# Nanobody mutations against a YbjN domain-containing protein

The target is a YbjN domain-containing protein from Corynebacterium.

Target sequence: MATETPETTETFTPLSFERATKAFDELGWQYDANEKTQTLQTGFSGIGMQVKFLAPNVIVATTVAVDAVKADRFEKLMAWARDYNLNNAYPSVSAFQDKENDLAALGVAYTMPGYWDYTEEQFRAHLTSAIDGVVNTCLAFLETFAPDVHQQVTQAQQQA

Starting nanobody, numbered sequentially along the chain: QVQLQESGGGLVQAGGSLRLSCAASGSISSIDIFGWYRQAPGKQRELVAVIAGGRTNYADSVKGRFTISRDNAKNTVYLQMDSLRPEDTAVYYCNALDVRGGLRDYWGQGTQVTVSS

Structure prediction before any mutation:
Amino acid sequence: MATETPETTETFTPLSFERATKAFDELGWQYDANEKTQTLQTGFSGIGMQVKFLAPNVIVATTVAVDAVKADRFEKLMAWARDYNLNNAYPSVSAFQDKENDLAALGVAYTMPGYWDYTEEQFRAHLTSAIDGVVNTCLAFLETFAPDVHQQVTQAQQQA
Amino acid sequence: QVQLQESGGGLVQAGGSLRLSCAASGSISSIDIFGWYRQAPGKQRELVAVIAGGRTNYADSVKGRFTISRDNAKNTVYLQMDSLRPEDTAVYYCNALDVRGGLRDYWGQGTQVTVSS
């Protein structure tokens, strides 16, 4: 007669803000949490971003505004954003005007849908991919529109 | 909401030294990346030095002659320029990157450095 320990079942749970903070803690990533807004403020590769729980979804998002892109370049930025979205599966990009500061800014966002549950491994892998996509998109924008700031950000992450 | 004010530019003989200062004010608590840039007439603006936390990096053309440093108590960033050459003649700009919630750059007005041979 053979006895077997029950197979460990994968645990699928809904997305939540607490899953995001737990994943950051376990991965050793630094962040500031705001429980009232359900938002982590963090940064990677010199790019700041937020991870927000807006039920049922987790959203990774950021905004990049550089002096080289004045408000009168808004149509050029819109064209770049449109072409980016057509040629890239994720993240989504948007152009915004900030007329008060005479700038046009790039918004970058990725939404992890929470209409089904995730295992821990699925959540971590998806979150990591979202963050990498947001970072790489911001760096691509900087390389095109502000290559000197791109160099500054890149060099700030290195030892000379 | 960040203001940068450069000072210390001027005319100097080749081989001489200058120290540029950049006083930062405003909403600066989230700023950890500063840079010095320069732009000579007819040329593109180029990055000269970066300071982020305790790390510094320099353009090859100034390495060993220029030193970037930061005084956190005074919210001031410095560029010590030694062994100056005529080709260092340019307008020098201080720059700061605010990385909270994204990326936003801020620039000073520039200060002229002229190195006579």

All structures and outcomes here are computed predictions, not laboratory measurements.

## CDR2 and the target's tail

Trial 1. Can the R55H variant out-bind the parent (the best design so far) in the model?

Prediction: No, it ties. The binder's Arg55 hydrogen-bonds to the backbone of target Ala156 and packs against Gln159. Histidine bonds to the Gln158 backbone instead and lies along target residues 158 to 160. One backbone bond seems to substitute for the other, and the starting design remains the parent.

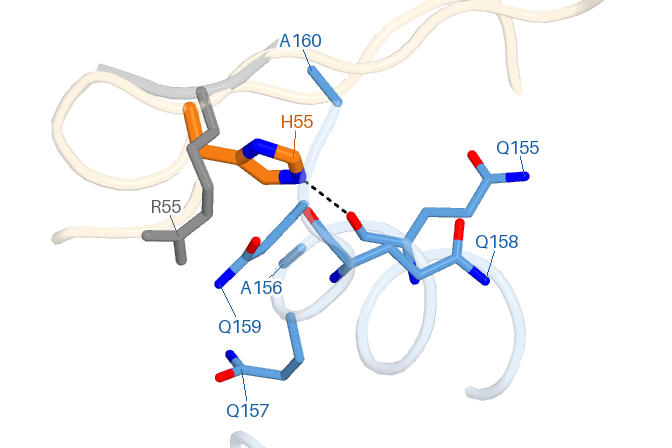
R55H beside target Gln155 to Ala160, with the old side chain gray, the new one orange and the target's residues blue. Dashes in these pictures mark polar contacts in a single prediction; the text counts only contacts that most of the models share.

## CDR3 and CDR1 around the target's last helix

Trial 2. My budget covers only variants predicted to improve binding. Does D105T, in CDR3, qualify?

Prediction: It doesn't; binding goes down. Asp105 rests on the target's Val66–Asp67 loop and bonds to the Asp67 backbone. Threonine keeps that bond and adds contacts with target Ala65 and Val149, while binder Trp107 gains a bond to Asp67. However, packing on Asp67 at position 105 disappears, and binder Arg104 leaves Ala65. These mixed changes do not clearly explain the decline.

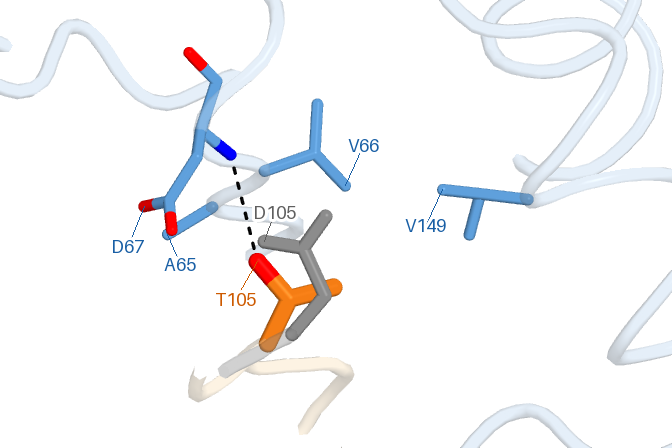
D105T with target Ala65, Val66, Asp67 and Val149.

Trial 3. Would L97Q, in CDR3, be expected to hurt the binder's grip?

Prediction: Yes, it would weaken binding sharply. Leu97 packs against Gln152 on the target's helix, whereas the glutamine variant yields no reliable docked structure. A polar amide may be a poor replacement for a nonpolar surface here, even though the partner is itself a glutamine.

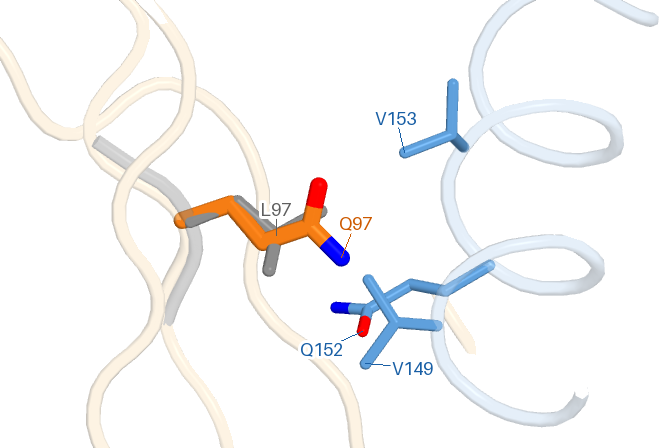
L97Q, overlaid on the parent's pose, with target Val149, Gln152 and Val153.

Trial 4. Can the I33W variant, changed in CDR1, out-bind the parent in the model?

Prediction: No, it falls far short. Ile33 lies against target Gln152 and Ala156, on one face of the helix. With tryptophan, the binder cannot be placed with confidence. The large, rigid indole probably needs more room than this spot offers.

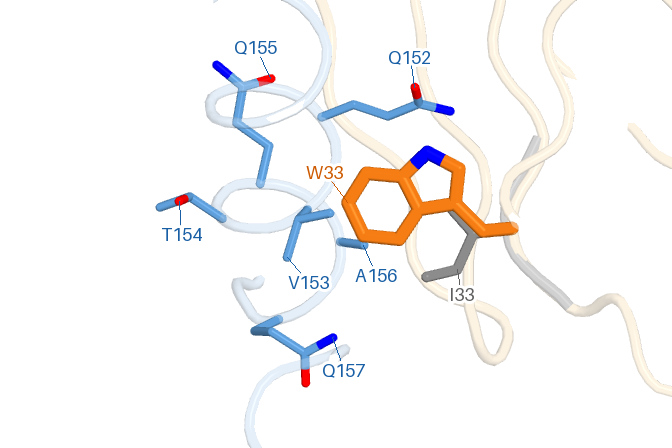
I33W, overlaid on the parent's pose, with target Gln152 to Gln157.

Trial 5. Does G35Y, also in CDR1, earn a place in the budget on predicted binding?

Prediction: It doesn't; binding drops steeply. Gly35 only grazes target Gln152, which might suggest a gap worth filling. Yet tyrosine leaves the binding arrangement uncertain. Binder Ile33, Tyr37, Val50 and Leu97 already surround Gln152, so an added ring is likely to crowd them.

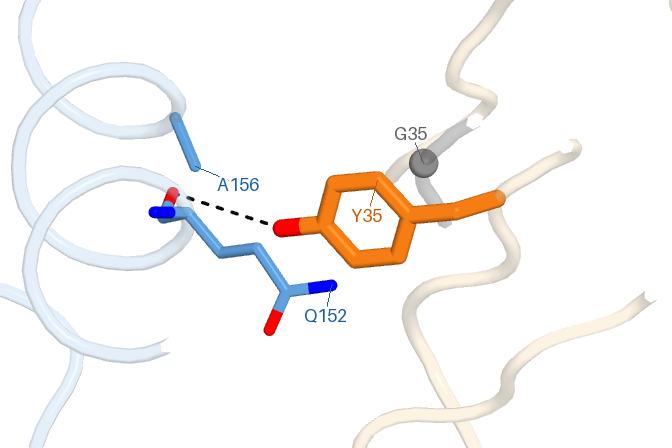
G35Y with target Gln152 and Ala156.

Trial 6. Would D105W be expected to loosen the binder's hold?

Prediction: Yes, severely. Aspartate fits against target Val66 and Asp67, but the tryptophan variant has no trustworthy pose from which to read contacts. Bulk is a plausible problem. Since the small threonine also loses ground, the position may depend on aspartate's particular shape or charge as well.

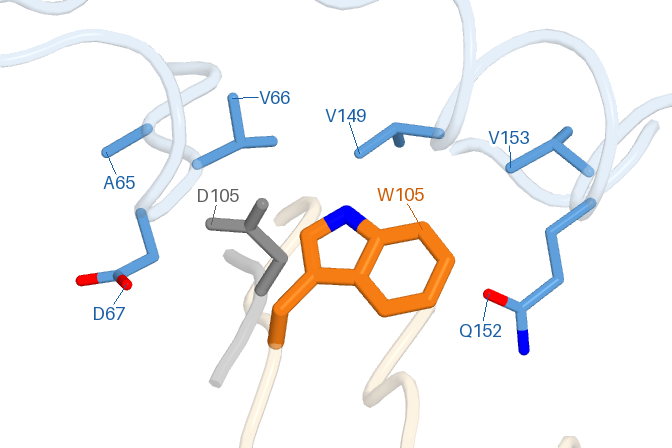
D105W with target Ala65 to Asp67, Val149, Gln152 and Val153.

## CDR3 along the target's strands

Trial 7. Can the R104M variant beat the parent on computed binding?

Prediction: No, it trails by a wide margin. The binder's Arg104 packs on the target's Ala65 and Leu103. Methionine merely brushes Ala65, and binder Val99 loses its backbone bond to target Gly48. Arginine's reach or charge may help position CDR3, although no salt bridge is seen to account for it. The parent is still the starting design.

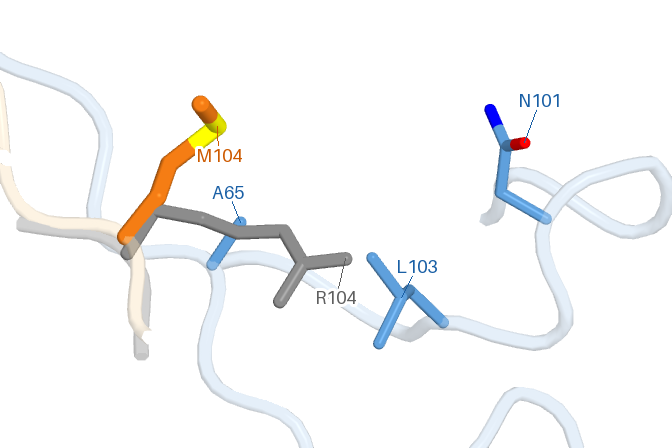
R104M with target Ala65, Asn101 and Leu103.

Trial 8. With funds only for predicted improvements, does G102S qualify?

Prediction: It qualifies; binding goes up. Gly102 makes a backbone hydrogen bond with target Gly48. Serine gives this up and sits lightly against Gly48, Met49, Thr62 and Thr63. Binder Val99 also loses its Gly48 bond, and Arg104 its packing on Ala65, so the contacts do not explain the gain. Serine, being less flexible than glycine, may steady the loop. The G102S variant becomes the parent.

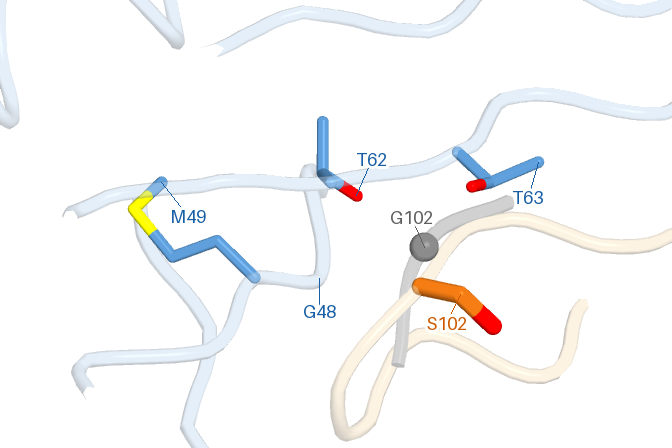
G102S with target Gly48, Met49, Thr62 and Thr63.

Trial 9. Would G101H be expected to hurt the binder's grip?

Prediction: Yes, it would weaken binding greatly. Gly101 forms a backbone-to-backbone hydrogen bond with Thr42 on a target strand. Histidine loses that bond and makes only glancing contact with Gln41, Met49 and Gln50. Farther away, binder Asn57 loses its bond to the Gln158 backbone. The close approach to the strand may require glycine's small size or unusual backbone angles.

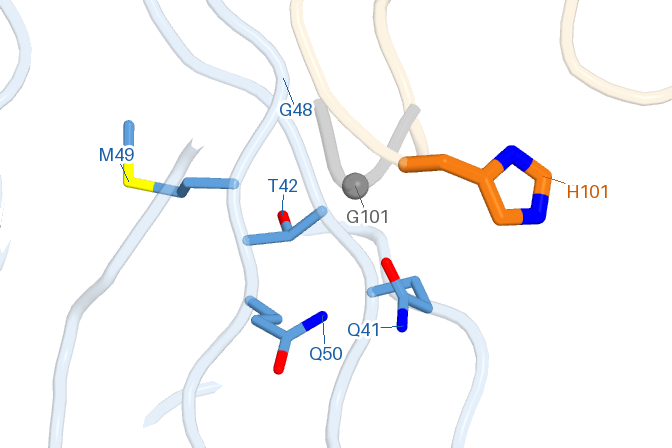
G101H with target Gln41, Thr42 and Gly48 to Gln50.

## CDR2 at the end of the helix

Trial 10. Can the N57I variant out-bind the parent in the model?

Prediction: No, it falls well behind. Asn57 packs on target Gln155 and hydrogen-bonds to the backbones of Gln155 and Gln158. Isoleucine retains the packing, but its side chain cannot form hydrogen bonds. Binder Ile33 and Val50 also lose contact with Ala156, and Leu47 with Gln152. This suggests that asparagine helps seat the whole helix against the nanobody.

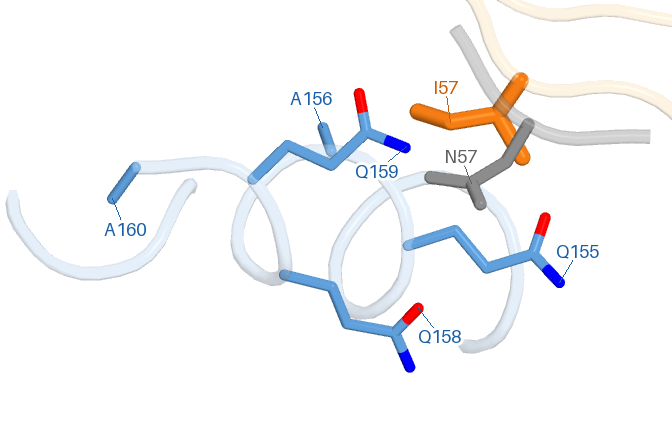
N57I with target Gln155, Ala156 and Gln158 to Ala160.

## CDR3 between the strands and the helix

Trial 11. Does G101L qualify for a budget reserved for predicted gains?

Prediction: It doesn't; binding falls sharply. The parent's Gly101 pairs with the backbone of target Thr42, while the leucine variant gives no dependable model of the complex. Polar histidine and nonpolar leucine both fare badly, which points to space or backbone shape more than polarity.

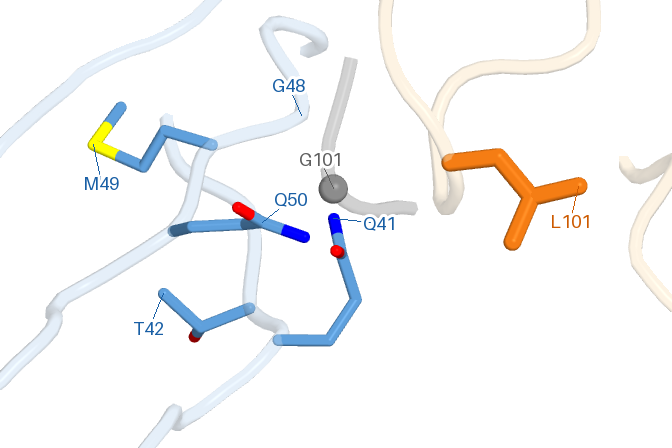
G101L with target Gln41, Thr42 and Gly48 to Gln50.

Trial 12. Would L103T be expected to weaken the binder's hold?

Prediction: No, it would improve it. The binder's Leu103 makes backbone bonds with target Thr63 and Ala65 and packs on Val64 and Leu142. Threonine gives up Leu142, keeps the rest and adds a hydrogen bond to the Gly48 backbone. Binder Arg100 also gains packing on Gln41.

Threonine suits strand-like backbones, and its hydroxyl appears to tie CDR3 to a second target strand. The parent is now G102S/L103T.

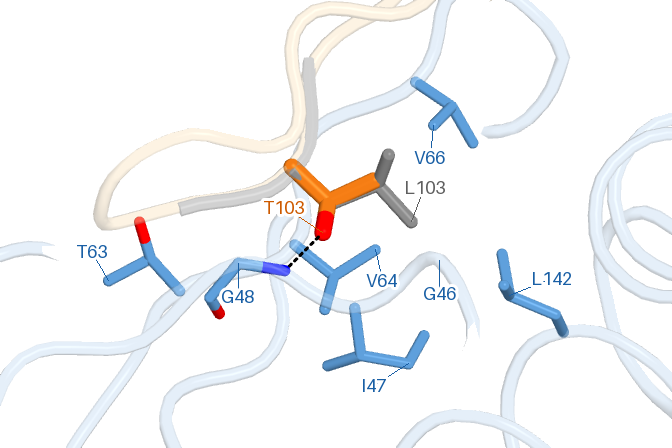
L103T with target Gly46 to Gly48, Thr63, Val64, Val66 and Leu142.

Trial 13. Can the V99T variant surpass the parent on computed binding?

Prediction: Yes, it can. Val99 packs against Gly46 in a target loop, and threonine does the same, so the contacts offer no explanation. The two side chains are nearly the same shape, with a hydroxyl replacing a methyl. That polarity may be better suited to nearby water or backbone. V99T/G102S/L103T becomes the parent.

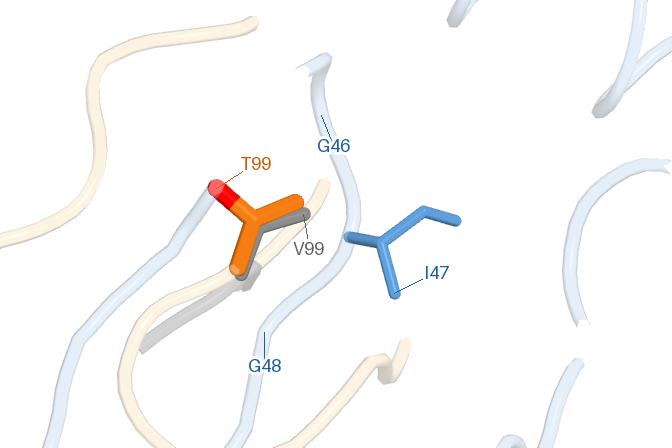
V99T with target Gly46, Ile47 and Gly48.

Trial 14. I can pay only for predicted improvements. Does L97K qualify?

Prediction: It doesn't; binding goes down a long way. Lysine replaces leucine's packing on target Gln152 with a hydrogen bond and also packs on Val153. Meanwhile, binder Arg55 loses its bond to the Ala156 backbone. Together with L97Q, this suggests that the site needs a nonpolar side chain. A new hydrogen bond may not repay the cost of pulling a polar group out of water.

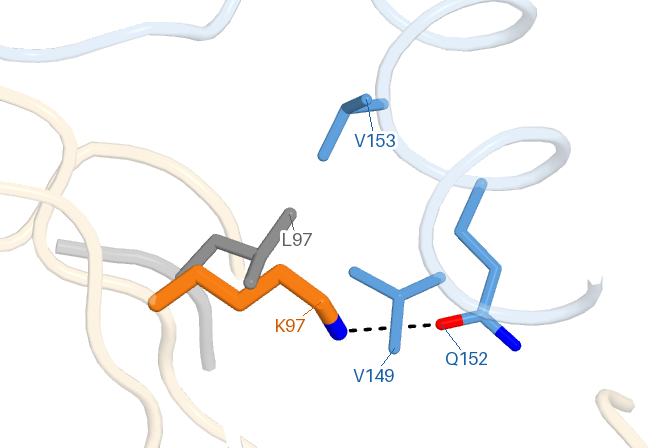
L97K with target Val149, Gln152 and Val153.

Trial 15. Would S102N be expected to hurt the binder's grip?

Prediction: No, binding should hold steady. Ser102 has only light contact with the target's strands, whereas asparagine hydrogen-bonds to both the backbone and side chain of Thr63. These bonds bring no clear benefit, perhaps because they replace bonds to water. Either residue could restrain the loop more than glycine does. The parent keeps serine.

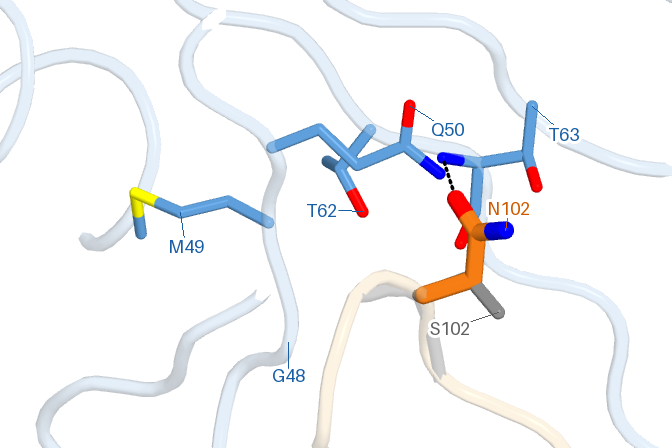
S102N with target Gly48 to Gln50, Thr62 and Thr63.

Trial 16. Can the G101P variant out-bind the parent in the model?

Prediction: No, it falls far short. In this parent, Gly101 makes backbone bonds with both Thr42 and Met49 of the target. Proline keeps the Met49 bond and packs on Gln41 and Gln50, but loses the Thr42 bond. Binder Ser102 gains contacts with Thr63, and Val50 shifts from Gln152 to Gln155.

Proline lacks a backbone NH and restricts the chain's angles. As with histidine and leucine, the likely problem is that it cannot reproduce glycine's fit.

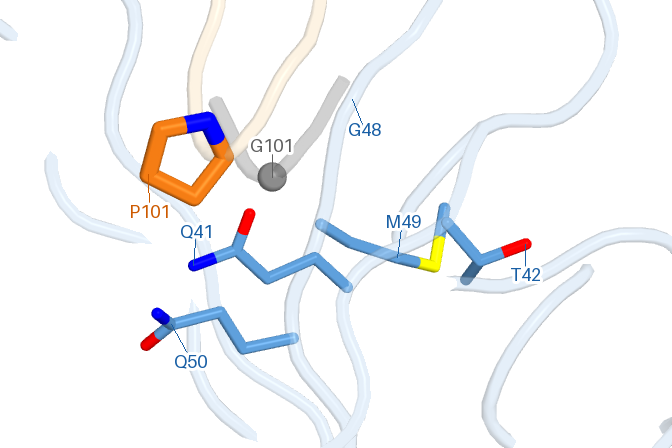
G101P with target Gln41, Thr42 and Gly48 to Gln50.

## The complete interface

The best design carries V99T/G102S/L103T, all in CDR3. It is predicted to bind far better than the starting nanobody, and its interface is modelled with confidence.

Final sequence: QVQLQESGGGLVQAGGSLRLSCAASGSISSIDIFGWYRQAPGKQRELVAVIAGGRTNYADSVKGRFTISRDNAKNTVYLQMDSLRPEDTAVYYCNALDTRGSTRDYWGQGTQVTVSS

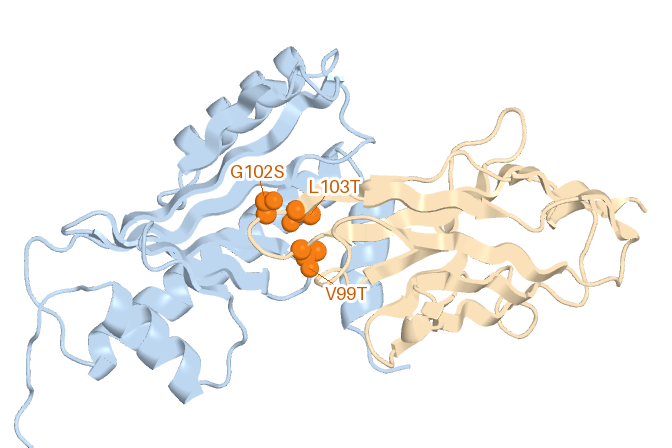
The final complex, with the target pale blue, the binder pale orange and the side chains that differ from the start as orange spheres.

## What this target wants from a binder

Along the target's strands, the predictions favor close backbone pairing and small side chains. Binder Gly101 pairs with target Thr42 and Met49, while Thr103 pairs with Thr63 and Ala65 and also bonds to Gly48. Threonine is preferred to valine at 99, and serine or asparagine suits 102. Arg104 and Asp105 are best retained, although the contacts only partly explain why.

On the helix, the predictions favor compact nonpolar packing around target Gln152 and Ala156, supplied by binder Ile33 and Leu97, with Gly35 leaving room. Asn57 provides a polar anchor at the helix's end, and position 55 accepts arginine or histidine. Binder Tyr37 and Asn95 bond to Gln152, and Arg45 and Arg100 form salt bridges with target Asp67 and Asp32, but these four positions are untested.

The predictions disfavor large aromatics at binder positions 33, 35 and 105, polar or charged replacements at 97, a nonpolar replacement at 57, and every substitute tried for Gly101. Extra hydrogen bonds alone are an unreliable guide: they count for little when the surrounding fit does not improve.